Designing a nanobody against a bacterial ferredoxin

The target is a bacterial ferredoxin, a small iron-sulfur protein that carries electrons. The site spans helices and loops, with a largely nonpolar patch beside several charged residues.

Target sequence: MPHVIAEPCIGVKDRSCQEVCPVECIYDGGDQLYIHPDECIDCGACVPACPVSAIYPQEDLPAEWYSYIEKNRRLSAGPNQHRPEE

Starting nanobody: QVQLVETGGGLVQAGGSLRLSCAASGNISSFSVMGWYRQAPGKQRELVAAIIKYGFIYYADSVQGRFTISRDNAKNAVYLQMNSLTPEDTAVYFCNAKRFDHDYGGRRYTYWGQGTQVTVSS

Computed backbone of the complex, before any changes:
């Protein structure tokens, strides 16, 4: 199962998760970063890298954040995944 | 400006071992991820093993317990020790390195070697 970035990332977007992701499956969705669930290899490196503990394996995701499963799928594939150059 | 060069591929009998080497022209301590991918005929390239910043090491399930990734900062090199090889391990193996720059909203740099063929005969 993939990992999921949940609510604590909103407005933080530290990007340490992007730095450690070996498959580059973590995208900027505007308000926070999102993991592409089909690209994720479930390696877990992003969990300890996140300074606000926003990232969980999907099977350990707190129930209050189950909506983030679909949100990560939707917003990791959307038009805002482009990294700013300027 | 960074070059990665793989060596150590070849033909080996099932049950045998090979050690792949990846020599880098730049300082490998600056990479946040270094690893090995492989691509078998008719298949997508897959991550086999990675050494990740903060002490993480990743192995694909298909190679766990048989392959060992390591690095040598003094020799500027990354290695893949492959034991108990099977024909399913036959593929071109690519060295990969990633650098991340936190400036400019995060910038990722990815470098690939040319690949080295590993063929495991039954």
């Amino acid at each position: 199962m993939p990992h999921v970035i949940a609510e604590p990332c909103i407005g933080v977007k530290d990007r340490s998760c992007q730095e450690v992701c070996p498959v580059e499956c973590i995208y900027d969705g505007g308000d926070q970063l999102y993991i592409h669930p089909d690209e994720c290899i479930d390696c877990g490196a992003c969990v300890p890298a996140c300074p606000v503990s926003a990232i969980y394996p999907q099977e350990d995701l707190p129930a209050e954040w189950y909506s983030y499963i679909e949100k990560n799928r939707r917003l990791s594939a959307g038009p805002n995944q482009h990294r700013p150059e300027e | 400006q960074v070059q990665l060069v793989e060596t150590g591929g070849g033909l080996v009998q099932a049950g045998g071992s090979l050690r792949l080497s990846c020599a880098a022209s730049g300082n490998i301590s600056s990479f946040s991820v270094m690893g090995w991918y492989r691509q078998a005929p008719g298949k997508q390239r897959e991550l086999v093993a990675a050494i990740i910043k903060y002490g993480f090491i990743y192995y694909a399930d298909s190679v766990q317990g048989r392959f060992t990734i390591s690095r040598d900062n003094a020799k500027n090199a990354v290695y893949l020790q492959m034991n108990s090889l099977t024909p399913e391990d036959t593929a071109v193996y690519f060295c990969n390195a990633k650098r991340f720059d936190h400036d400019y909203g995060g910038r990722r740099y990815t470098y690939w070697g040319q690949g080295t063929q590993v063929t495991v005969s039954s």

Numbering runs sequentially along each chain rather than by an antibody scheme. Every structure and effect on binding here is a computed prediction, not a measurement.

At the start, the binder's CDR1 and CDR2 loops cover target V20, P22 and the stretch from I41 to A45, while CDR3 meets target R15, E19 and E24. Each mutant is made from the working design, the best one so far.

What happens with V33R in CDR1 and F56Y in CDR2? The mutant ranks far worse and is dropped. Binder V33 sits against target V20 and P22, and F56 against target G44 and A45, but the mutant cannot be placed reliably. A long, charged arginine may suit this nonpolar patch poorly, though the added hydroxyl could also matter.

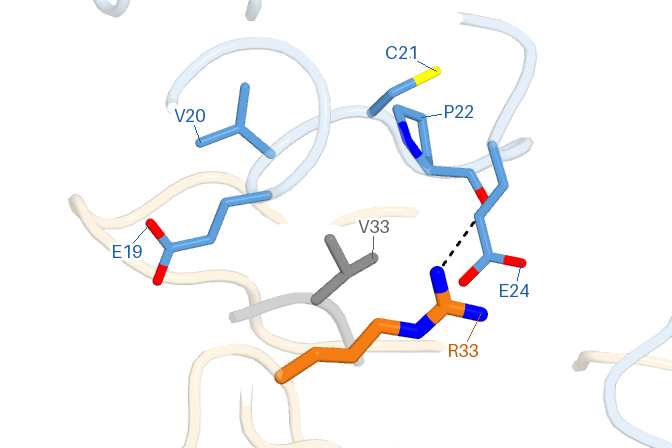
V33R near target V20 and P22, with the old side chain gray, the new one orange and target residues blue. Dashes in these pictures mark polar contacts in a single prediction; the description keeps to bonds found in a majority of the models.

How do Y58P in CDR2 and R107N in CDR3 fare? They are predicted to be harmless but bring no gain, so the working design stays. Proline touches target I41 and C43 as tyrosine does. Asparagine removes a positive charge near target R83 and finds no lasting partner. Elsewhere, some contacts form and others lapse, perhaps cancelling out.

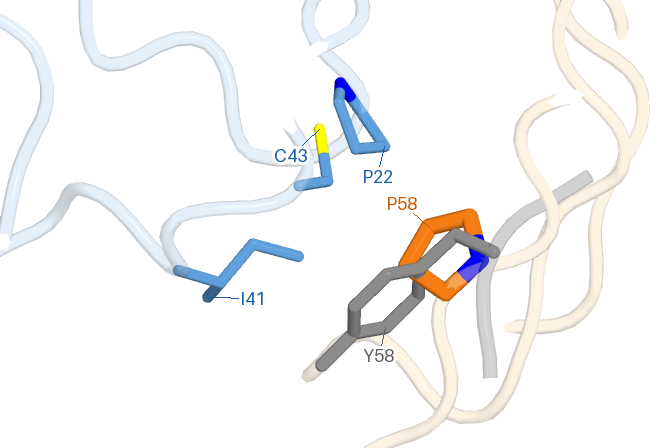
Y58P beside target P22, I41 and C43.

What if CDR3 takes K98R and F100R? The pair is predicted to impair binding and is discarded. The arginines form salt bridges with target E24 and E19, respectively. However, the phenylalanine's packing on target R15 and Q18 disappears, as does binder G105's hydrogen bond to R15. Matching charges apparently does not repay those losses.

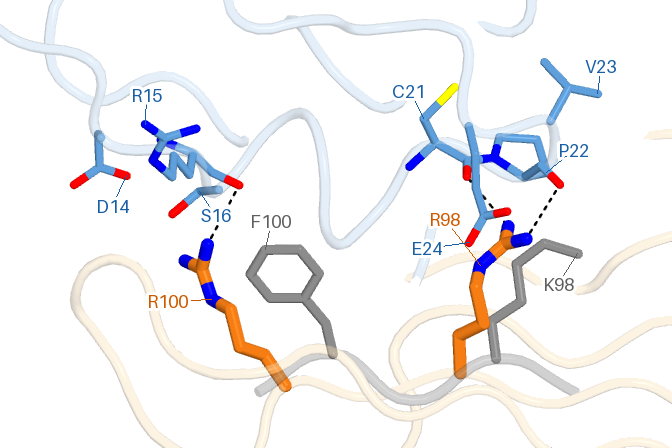
K98R and F100R with target R15, C21, P22 and E24.

Where do I52A in CDR2 and K98L lead? This mutant ranks worse and is set aside. Binder I52 spans target V20, P22 and A45, whereas alanine reaches only V20. Leucine keeps the lysine's packing on target P22 and E24 but cannot hydrogen-bond to the P22 backbone. Either loss could be responsible.

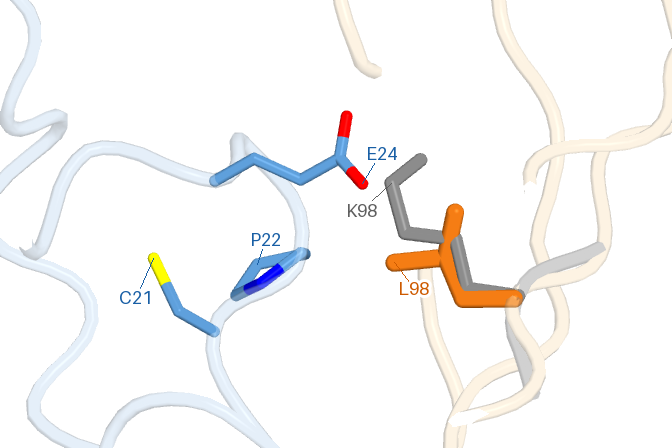
K98L next to target C21, P22 and E24.

And if I52A comes with F100I? The result ranks far worse, has no dependable pose and is not kept. Since I52A also appears in the milder previous mutant, the comparison hints that a branched isoleucine poorly replaces the flat ring lying on target R15, Q18 and E19.

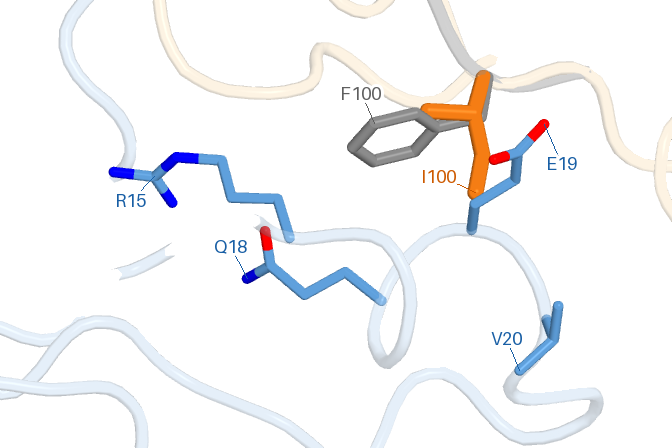
F100I laid onto the earlier design's pose, near target R15, Q18 and E19.

What do Y58W and the CDR3 substitution H102F do? They are predicted to improve binding, and both enter the working design. Tryptophan retains the packing on target I41 and C43 and adds a hydrogen bond to the I41 backbone. Phenylalanine trades histidine's hydrogen bond with target E19 for packing on R15, S16 and E19. Charged residues have carbon stretches that a ring can rest on, which may help here, although neither substitution is tested alone.

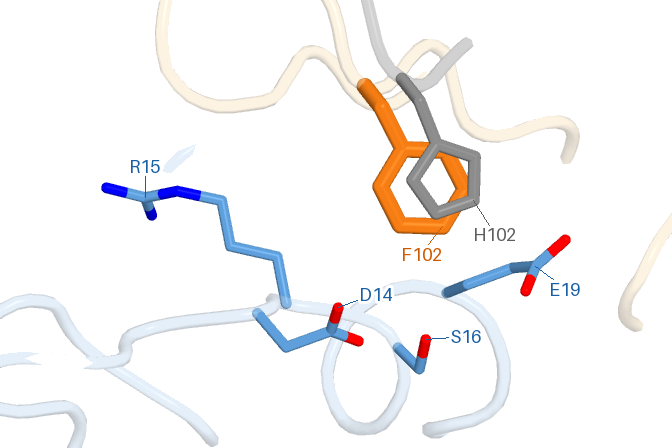
H102F beside target R15, S16 and E19.

How does I52A behave alongside F100L? It ranks far worse than the new working design and is rejected. No trustworthy pose emerges to explain why. Leucine is greasy, like phenylalanine, but that seems insufficient at position 100, at least when position 52 also shrinks.

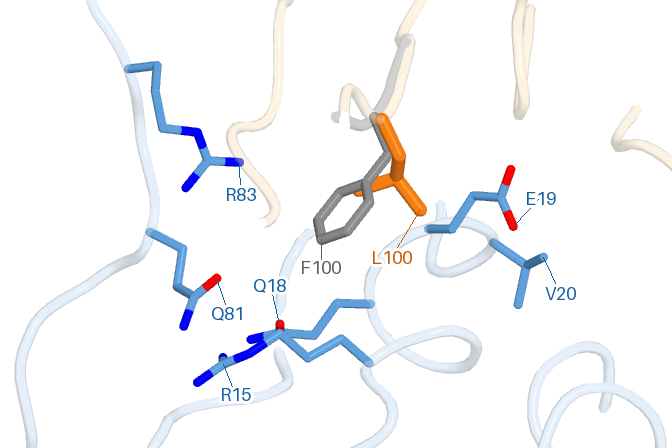
F100L laid onto the earlier design's pose, near target R15, Q18 and E19.

What about Y54L in CDR2 with T110G in CDR3? This mutant ranks better and becomes the working design. Where tyrosine leans on target V20, leucine meets P48 and A49, a nonpolar spot that plausibly suits it. Glycine gives up threonine's hydrogen bond to target E24. Meanwhile, binder F100 gains contact with target P84, and binder K98 loses its bond to the target P22 backbone. The new packing may outweigh the lost bonds, or glycine may let the loop settle differently.

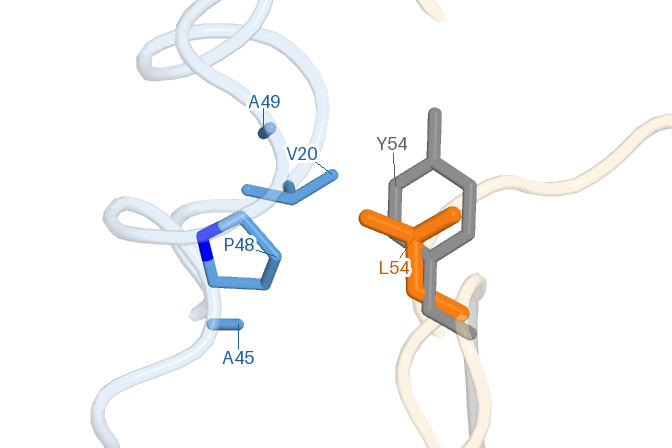
Y54L among target V20, A45, P48 and A49.

What follows from L54Y together with G105Y in CDR3? The pair is predicted to be very harmful and is dropped. Tyrosine 54 returns to target V20, leaving P48 and A49. Tyrosine 105 only grazes target R15, without glycine's backbone hydrogen bond. Binder R108 also loses its salt bridge to target E24 and its backbone bond to E85, suggesting a wider disturbance of CDR3.

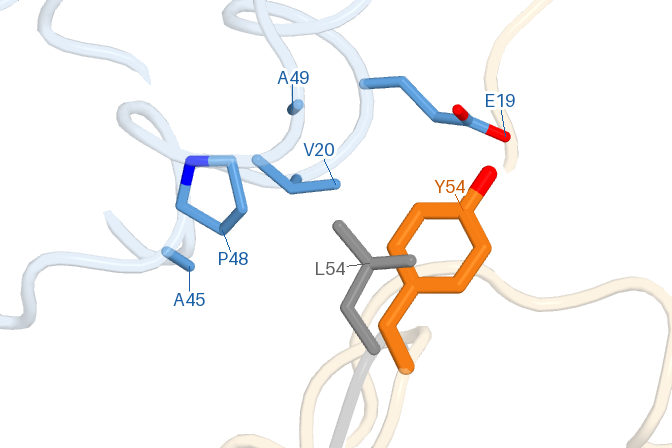
L54Y with target V20, P48 and A49.

How does CDR1 respond to S32K and V33Y? The mutant ranks far worse, so neither is kept. Binder S32 hydrogen-bonds to the target E19 backbone, and its neighbor V33 rests on target V20 and P22. With both enlarged, the binder's placement becomes uncertain, possibly because there is little room here.

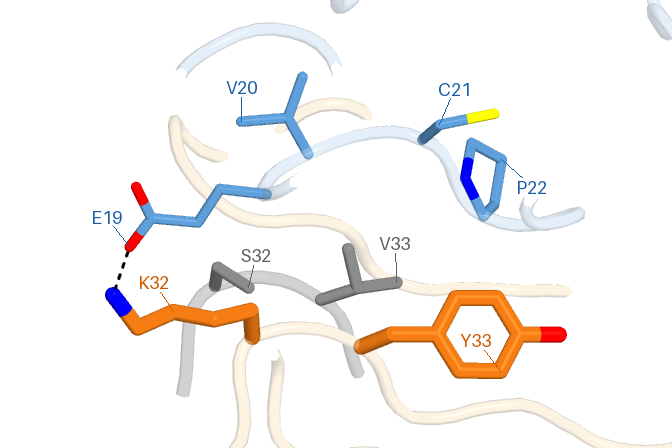
V33Y and S32K near target E19, V20 and P22.

What if L54Y is paired with W58H? This is predicted to impair binding greatly, and the working design stands. Position 54 again exchanges target P48 and A49 for V20. Histidine still touches target I41 and C43 but lacks tryptophan's bond to the I41 backbone. Both mutants carrying L54Y fare badly, which supports leucine without proving its role.

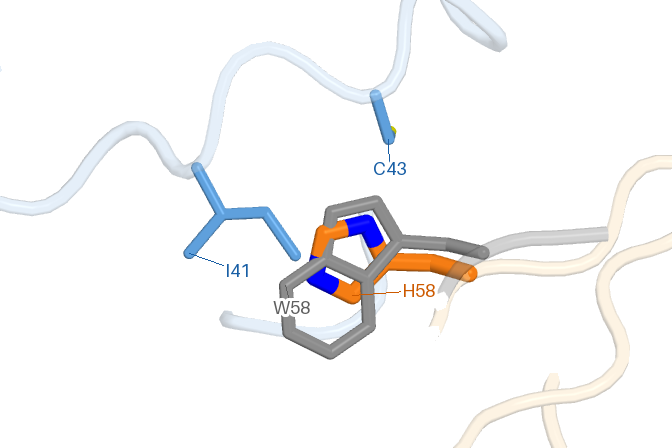
W58H beside target I41 and C43.

What comes of S32V with F100Y? The mutant ranks far worse and is discarded, with no reliable pose. Valine removes the hydroxyl from a residue that bonds to the target E19 backbone, while tyrosine adds one to a ring lying against target R15, Q18, E19 and P84. Either could upset a close fit.

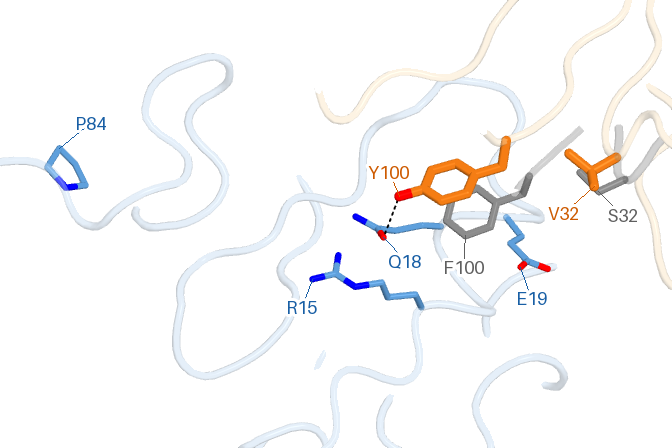
F100Y and S32V with target R15, Q18, E19 and P84.

How do I52R and F56W affect the design? They are predicted to be very harmful and are left behind. In the working design, I52 covers target V20, P22, C43 and A45, and F56 covers target G44, A45 and P48. The mutant finds no convincing arrangement, perhaps because it pushes charge and bulk onto that nonpolar surface.

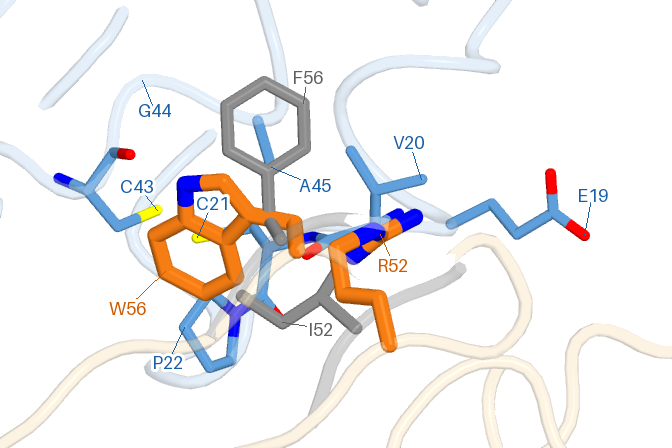
I52R and F56W laid onto the earlier design's pose, near target V20, P22, G44 and A45.

What happens when CDR3 takes R107F and R108Q? The mutant ranks worse and is not adopted. Binder R107 hardly reaches target P84 and E85, whereas phenylalanine settles against target E19 and E24. Glutamine, though, loses both the salt bridge to target E24 and the backbone bond to E85, and binder G105 lets go of target R15. These losses seem to outweigh the added packing.

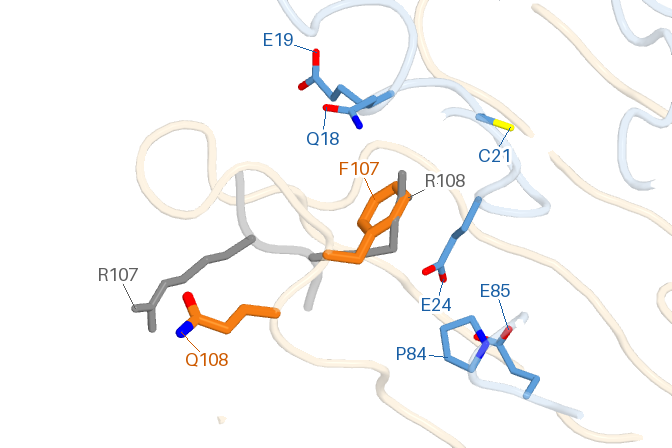
R108Q and R107F near target E19, E24, P84 and E85.

How does F100Y fare with G105V? The pair ranks far worse and is rejected. Tyrosine gains a hydrogen bond to target Q18 but loses contact with P84. Valine touches target R15 without making glycine's backbone bond. Both replacements tried at position 105 lose that bond, so it may depend on a backbone shape that glycine adopts easily.

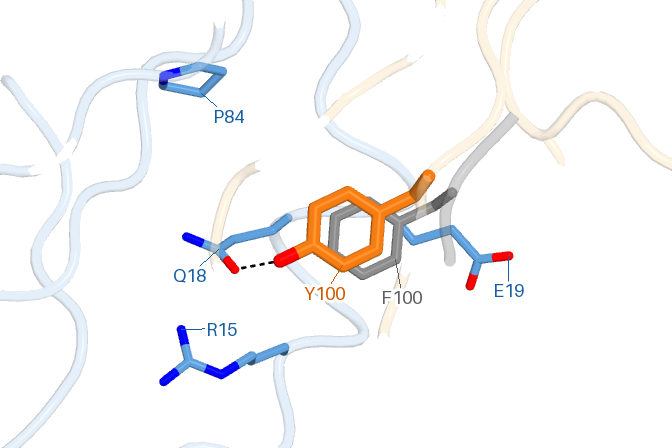
F100Y among target R15, Q18, E19 and P84.

What is the effect of F56G and F100T? They are predicted to impair binding severely, leaving the working design unchanged. Glycine gives up the ring's contacts with target G44, A45 and P48. The binder shifts, with threonine landing on target S16 and A49 and binder S32 leaving target E19. One or both rings probably help to set the pose.

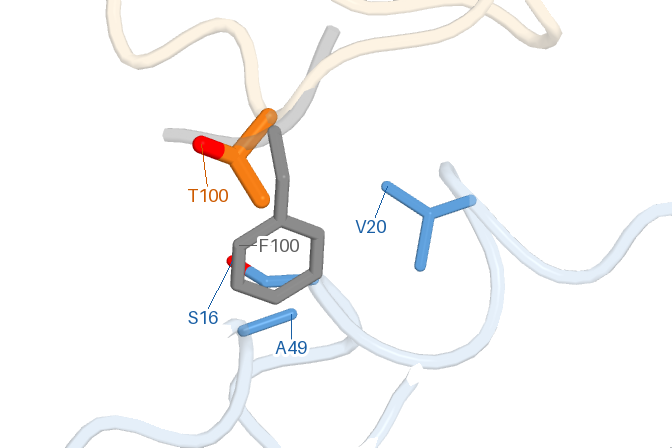
F100T near target S16, V20 and A49, with the old binder laid onto the new pose.

The best design carries Y54L, W in place of Y at position 58 (Y58W), H102F and T110G. It ranks far better than the start, and its interface is predicted with confidence.

Final sequence: QVQLVETGGGLVQAGGSLRLSCAASGNISSFSVMGWYRQAPGKQRELVAAIIKLGFIWYADSVQGRFTISRDNAKNAVYLQMNSLTPEDTAVYFCNAKRFDFDYGGRRYGYWGQGTQVTVSS

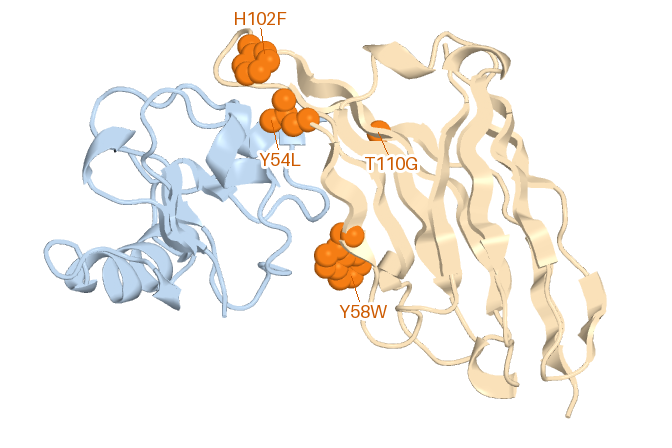
The whole final complex, with the target pale blue, the binder pale orange and side chains that differ from the start as orange spheres.

What does this target want from a binder? Because the substitutions come in pairs, preferences at single positions remain inferences. The predictions favor a nonpolar face of binder V33, I52, L54 and F56 over target V20, P22 and the region from C43 to A49, with binder W58 bonding to the target I41 backbone. They also favor phenylalanines at binder positions 100 and 102, lying along target R15 and E19.

Around this packing, the favored design keeps a small, polar S32 at the target E19 backbone and a flexible G105 beside target R15. Binder K53 and R108 supply positive charges for target E19 and E24, respectively. The predictions argue against adding bulk or charge at positions 32 and 33, shrinking or charging I52, replacing F56, F100 or G105, and giving up established packing merely to gain a salt bridge.